The target was thioredoxin-dependent peroxiredoxin from Saprospiraceae bacterium.

Target sequence: MEEYKPKFLLHEGDLFPDVTLFNQDIEERSIYKVVSKYTILFFYPEDDTPTCTKEACGLRDNLARLKEHDCTVFGISPDSAKSHQKFISKYGLNYDLLTDKDHLLADALGIWGEKFTFGRAYEGLHRVSYILNQEKKIQHLIYPVESQNHTQQILDRINS

Starting minibinder: QSRLLFSFPELDGMSRRGRRAFMRRWADLVRQRLRYMAENGIDDEDEIDGLHMMIRSLDAELAQ

Co-folded model of the target and the binder:
Amino acid sequence: MEEYKPKFLLHEGDLFPDVTLFNQDIEERSIYKVVSKYTILFFYPEDDTPTCTKEACGLRDNLARLKEHDCTVFGISPDSAKSHQKFISKYGLNYDLLTDKDHLLADALGIWGEKFTFGRAYEGLHRVSYILNQEKKIQHLIYPVESQNHTQQILDRINS
Amino acid sequence: QSRLLFSFPELDGMSRRGRRAFMRRWADLVRQRLRYMAENGIDDEDEIDGLHMMIRSLDAELAQ
């Protein structure tokens, strides 16, 4: 039994928390005010790691396809707005990155917790993606996220 | 006064010189693990990111 998996306090069918987060330009983004058919929330632990970069760039390259399915995409991490700006600029990302200050949203979702790498424990954010419907219910939860296949994981769920 | 992201109880009681030597050795082990994973096609994505986070944490501490 793997003891380092997310707890997942909210599940498919549950209402997503009504939160407003700041983007990389310190502009408010309310999850509940998104008007698209689908809201894609891609949670990742840290800007500019190889895996998180692969995910972010994959979404960048496929944003037009996601928009054809009436999706709005946000990346969410505990990193500061300044770190998000650097990440966006370095890789030419074309969607907002939102700051989960003090990992409060991740705690509410049950996706912040103990992780284990190379014999050492630490606490951090698990890579999880949520697909919300217009009512802001969790229509699909994606875990584990496959960084090279992330866009296809999303599209497969939307088309199912 | 420094805050390592990862737990290293071995550092308790070490001199500054000992702590820095330990952290350098550990960073070298992490780099070796990453090379081994790359050479052998091991692409555990969470492990790879965790290893990079570990190097960043150790390097930041060593830069002080």

All structures and effects on binding described here were computed, and none was measured.

## Mutant 1

Under S7A, R19Q and L34I, the predicted interface became stronger than that of the starting design. Loop residue Ala7 kept the backbone hydrogen bond that serine had made with target Ala121, while positions 19 and 34 in helix 2 had no steady target contact before or after. Elsewhere, binder Glu47 came to rest on target Thr117, and binder Asp49 gained a salt bridge with target Arg127. The benefit may therefore have been indirect. All three substitutions were carried into the reference, the best design so far.

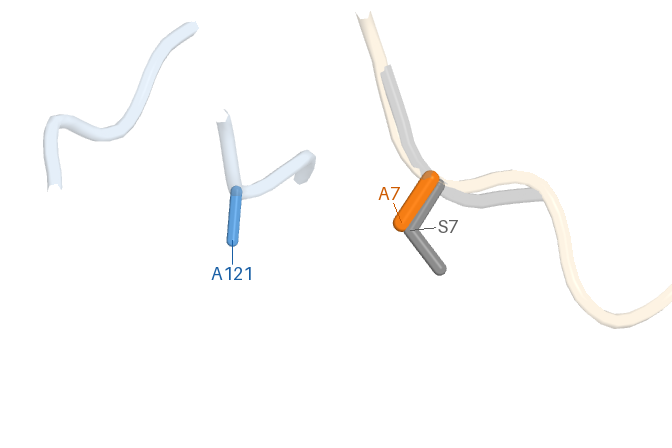
S7A beside target Ala121, with the old side chain gray, the new one orange and the target blue. Only one of the repeated predictions is pictured each time, with dashes for its possible hydrogen bonds; some don't hold up in repeat predictions, and the text doesn't count them.

## Mutant 2

The binder was altered by S2I, and its predicted grip tightened. Ser2, in the N-terminal loop, had made no lasting contact, whereas isoleucine packed against target Tyr122, a suitable aromatic partner for a hydrophobic side chain. The loop's other contacts rearranged: Leu5 left Tyr122, Phe6 exchanged target Arg120 for Ala121 and Glu123, Ala7 lost its bond to Ala121, and the Gln1 backbone bonded to target Glu46. S2I was retained.

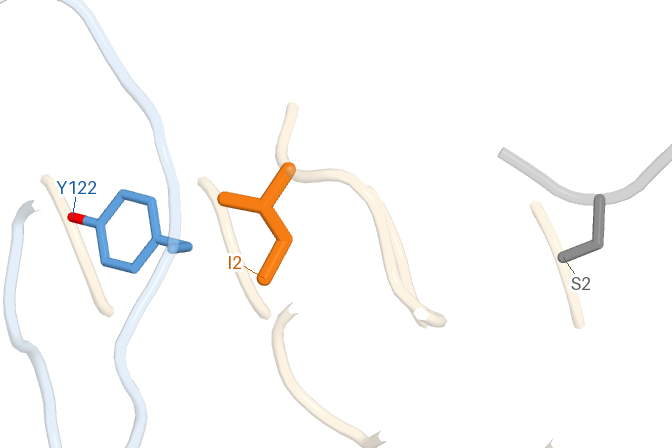
S2I near target Tyr122, with the old binder laid onto the new pose.

## Mutant 3

With E10F, R33S and R56M, the modelled complex was far less stable than the reference. Phe10 in helix 1 lost the glutamate's salt bridge with target Arg120. Met56 in helix 3 still touched target Glu46 but lacked the arginine's salt bridge to it and hydrogen bonds to the target's Asp47 and Asp48 backbone. Ser33 in helix 2 stayed against target Phe118. Removing two charge pairs probably outweighed any hydrophobic gain, and the mutant was discarded.

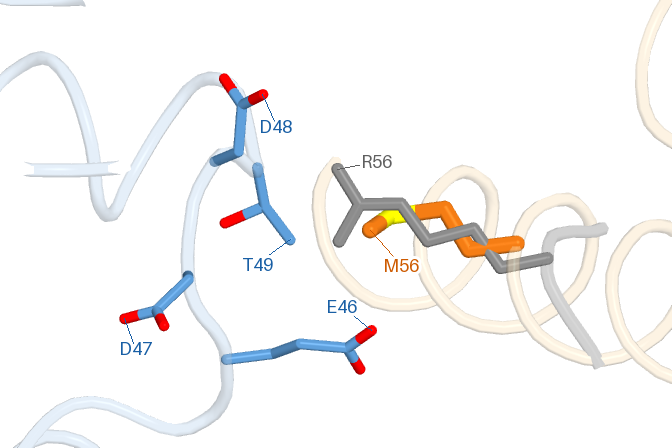
R56M with target Glu46, Asp47, Asp48 and Thr49.

## Mutant 4

It was through S15N that the binder was next modified, and its predicted affinity held about steady. Neither small polar residue at this loop position engaged the target, so the reference was kept.

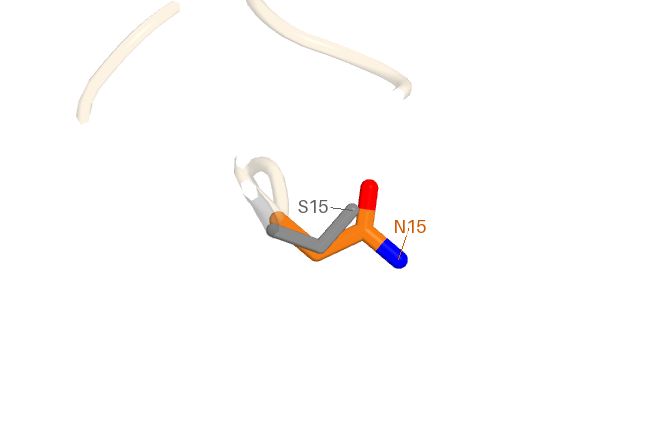
S15N, with no target residue close enough to be drawn.

## Mutant 5

P9I, M53W and R56W greatly weakened predicted binding. The complex could not be modelled with confidence, so the new contacts were unknown. In the reference, Pro9 in helix 1 grazed target Arg120, Met53 in helix 3 lay on target Pro45 and Glu46, and Arg56 bound the target's acidic 46–48 loop. Two bulky, uncharged tryptophans may have suited that loop poorly. None was retained.

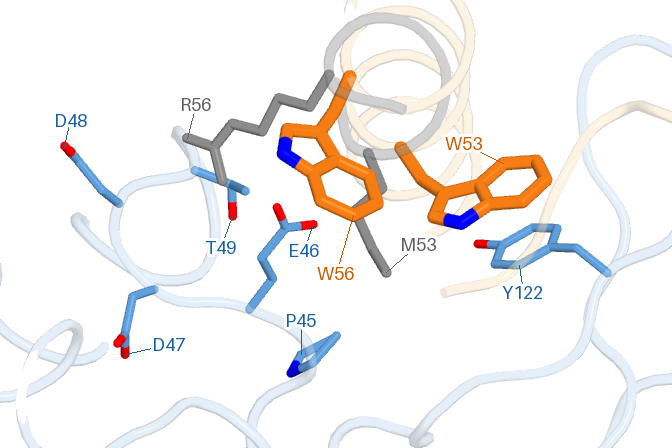
R56W and M53W with target residues Pro45 through Thr49 and Tyr122.

## Mutant 6

The binder bearing Q32E was predicted to perform much like the reference. This helix 2 position had no steady contact with either side chain, so the added charge apparently mattered little. It was not adopted.

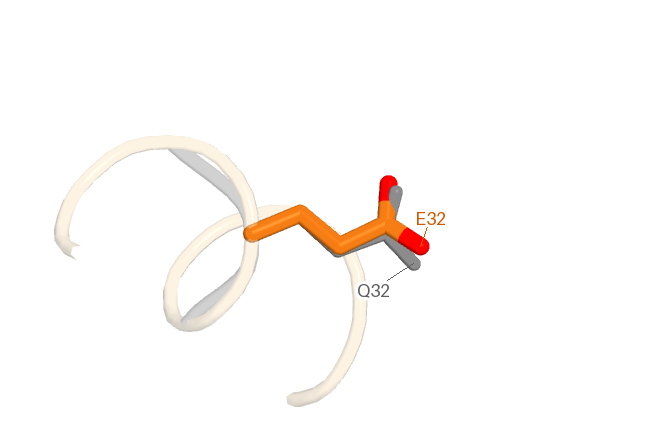
Q32E, with no target residue within drawing range.

## Mutant 7

Under P9E, E10Y and E45Y, the predicted interface became far weaker. No reliable binding arrangement emerged. The substitutions removed Pro9, the Glu10 carboxylate that paired with target Arg120, and the helix 3 Glu45 carboxylate that hydrogen-bonded to target Ser147. Uncharged tyrosines probably could not replace these polar anchors, and the reference stood.

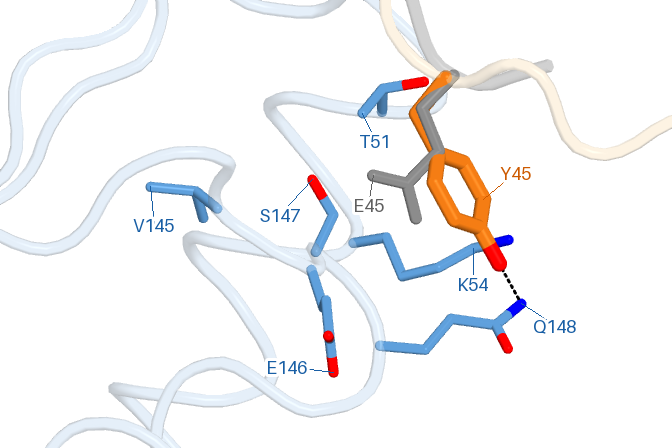
E45Y with target Thr51, Lys54 and Val145 through Gln148.

## Mutant 8

The binder was altered by Q1P, R3N and M53Q, which tightened its predicted grip. Gln53 gave up the methionine's contact with target Pro45 but added a hydrogen bond to target Glu46, as an amide can. Pro1 packed on that same glutamate in place of a backbone hydrogen bond, and position 3 remained uninvolved. Binder His52 and Met54 gained contacts with target Thr49 and Tyr122, respectively, although several polar contacts of helix 3 lapsed, including binder Asp46 with target Arg127. No substitution could be credited alone, and all three entered the reference.

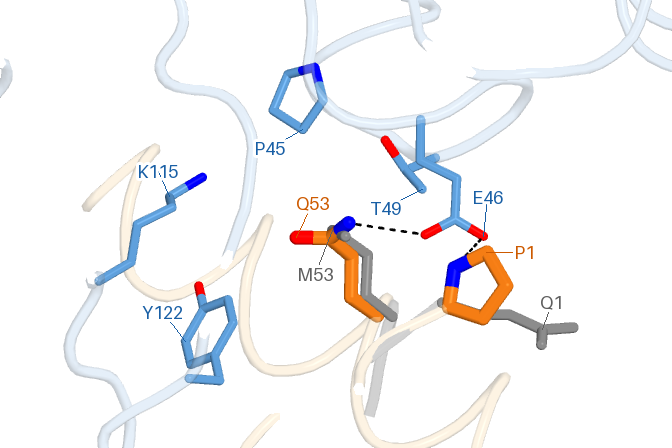
M53Q and Q1P with target Pro45, Glu46, Thr49, Lys115 and Tyr122.

## Mutant 9

With P1Q, A7N and L29K, the modelled complex was less stable. Gln1 lost the proline's contact with target Glu46. Asn7 preserved a backbone hydrogen bond that Ala7 made to target Arg120, and Lys29 in helix 2 still lay on target Phe118, though it brought a charge to a hydrophobic site. Binder Ile2 left target Tyr122, and Phe6 left target Glu114 and Ala121, suggesting a less favorable seating of the N-terminal loop. The mutant was dropped.

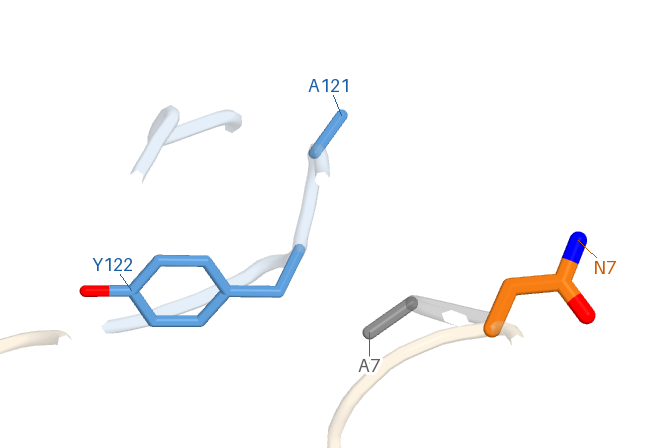
A7N beside target Ala121 and Tyr122.

## Mutant 10

When the binder was modified through A7N, F22M and G50A, its predicted affinity fell sharply. Asn7 bonded to the backbone of target Ala121 instead of to Arg120, and the same Ile2 and Phe6 contacts disappeared as in mutant 9. Position 22 in helix 2 remained out of contact. Ala50 in helix 3 pressed on target Thr117 and Tyr122, which glycine had only brushed. Its methyl group may have crowded the site, but that effect was not isolated. The reference was kept.

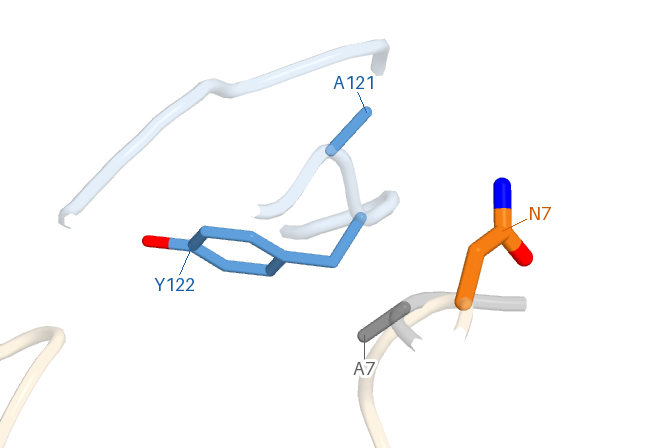
A7N in this mutant, with target Ala121 and Tyr122.

## Mutant 11

E45H weakened predicted binding. Glutamate had hydrogen-bonded to both the side chain and backbone of target Ser147. Histidine lost both bonds and lay against target Thr51 and Gln148. A new backbone bond to Thr51 and extra contacts from binder Asp49 did not compensate, which suggested that the carboxylate's bonds to Ser147 mattered. The substitution was rejected.

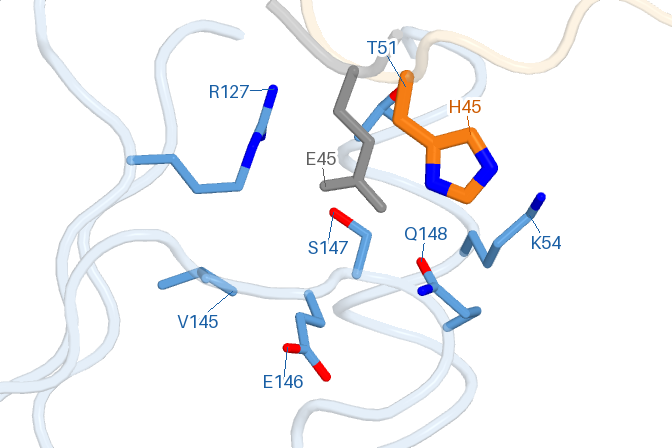
E45H with target Thr51, Lys54, Arg127 and Val145 through Gln148.

## Mutant 12

The binder bearing V30I, R33S and D46E was predicted to underperform the reference. Ile30 and Ser33 in helix 2 both remained on target Phe118. In helix 3, binder Asp46 had only skimmed target Thr117 and Tyr122, whereas the longer glutamate formed salt bridges with target Lys115 and Arg127. Binder Met54 lost target Arg120, but the contacts did not clearly explain the decline. The new salt bridges were not enough, and the mutant was set aside.

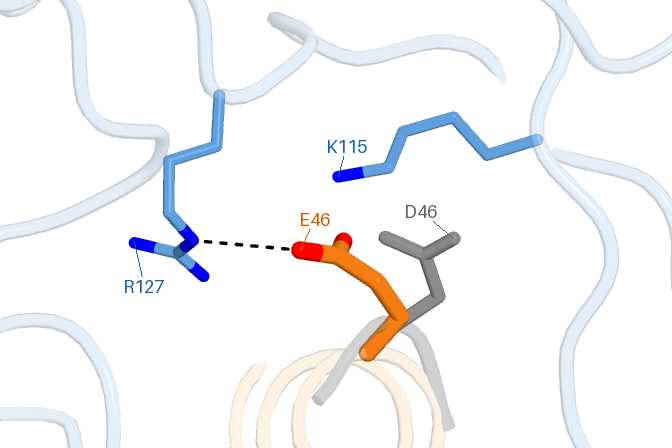
D46E with target Lys115 and Arg127.

## Mutant 13

Under D46N, the predicted interface became neither clearly stronger nor weaker. Like aspartate, asparagine made only glancing contact with target Thr117 and Tyr122, so the charge appeared dispensable in this design. The reference was unchanged.

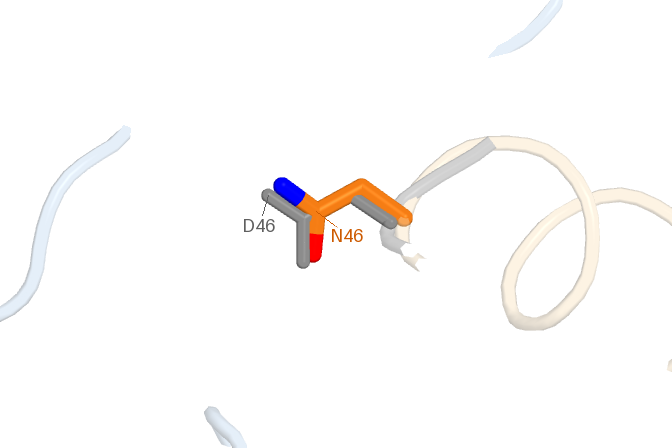
D46N, with no target residue near enough to be shown.

## Mutant 14

The binder was altered by R33D, E45L and D49S, and its predicted grip loosened greatly. Asp33 stayed on target Phe118, but Leu45 could not hydrogen-bond to target Ser147. Ser49 in helix 3 bonded to target Thr49, Thr51 and Cys52 yet lost the salt bridge with target Arg127. The binder shifted on the target, and its Met54 and Arg56 lost packing contacts. Removing both carboxylates plausibly unseated helix 3, and nothing was carried forward.

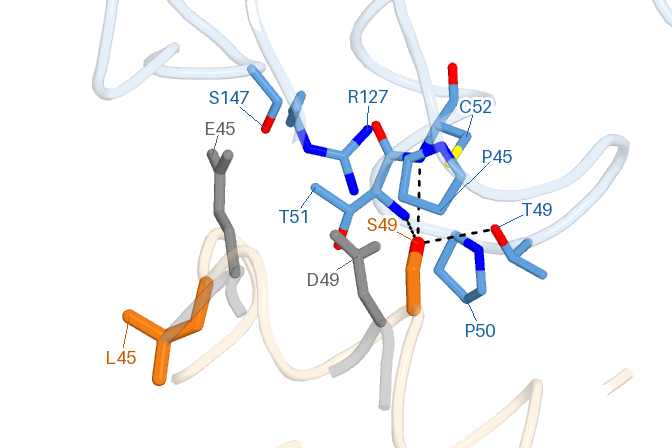
D49S and E45L with target Pro45, Thr49 through Cys52, Arg127 and Ser147.

## Mutant 15

With V30E, D43T and D49E, the modelled complex was far less stable. Glu30 scarcely reached target Phe118, on which valine had packed, and loop residue Thr43 lost marginal contacts with target Lys54 and Gln148. Glu49 hydrogen-bonded to target Thr49 instead of Thr51 and no longer paired with Arg127. Binder Leu29, Ile48 and Leu51 also lost packing. A charge beside Phe118 and an overlong acid at position 49 may both have contributed. The mutant was discarded.

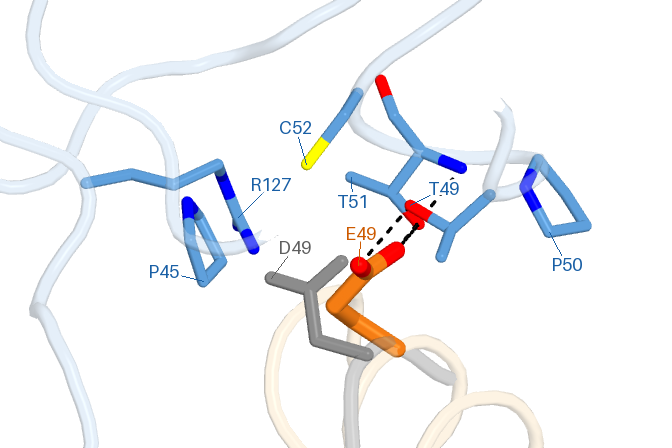
D49E with target Pro45, Thr49 through Cys52 and Arg127.

## Mutant 16

When the binder was modified through E45N, H52L and R56V, its predicted affinity fell steeply. Asn45 hydrogen-bonded to target Gln148 instead of Ser147. Leu52 preserved the histidine's packing on target Thr49 and Pro50, but the short, nonpolar Val56 lost all of the arginine's polar bonds to the acidic loop. Helix 3 thus gave up two polar anchors, the likely cause, and the reference was kept.

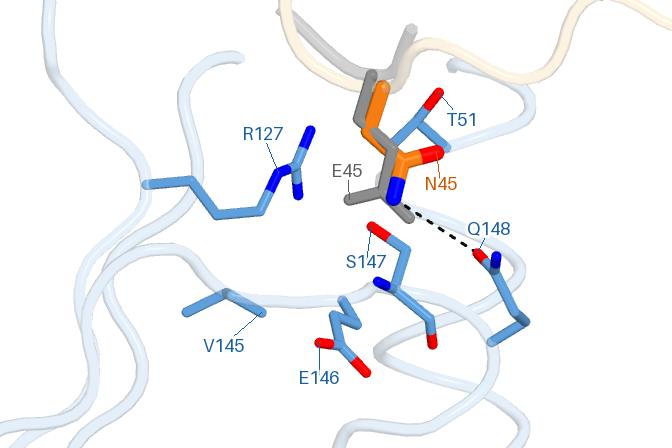
E45N with target Thr51, Arg127 and Val145 through Gln148.

## Final design

The best design was mutant 8, carrying Q1P, S2I, R3N, S7A, R19Q, L34I and M53Q. It was predicted to bind far better than the starting design, and its interface was modelled with confidence.

Final sequence: PINLLFAFPELDGMSRRGQRAFMRRWADLVRQRIRYMAENGIDDEDEIDGLHQMIRSLDAELAQ

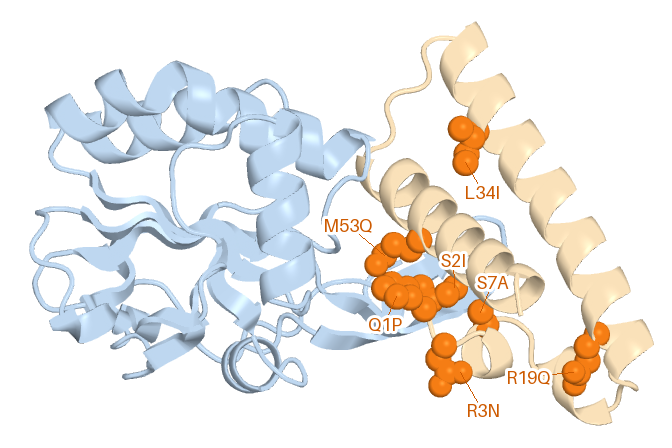
The final complex, with the target pale blue, the binder pale orange and side chains that differ from the start as orange spheres.

The predictions favored hydrophobic packing on two aromatic target residues. Tyr122 was covered by binder Ile2, Phe6 and Met54, and Phe118 by binder Trp26, Leu29, Val30, Arg33 and Leu51. They also favored specific polar partners: binder Glu10 for target Arg120, Glu45 for Ser147, Asp49 for Thr51 and Arg127, and Arg56 with Gln53 for the acidic loop around Glu46. Only Ile2 and Glu45 among these were tested by single substitutions, so the other preferences were less certain.

Every mutant that replaced Glu10, Glu45, Asp49 or Arg56 had weaker predicted binding. The predictions also argued, more tentatively, against new charges at binder positions 29 and 30, replacement of Arg33, and larger side chains than Ala7 and Gly50. Conservative polar substitutions at binder positions 15 and 32, and asparagine at 46, were tolerated without predicted benefit.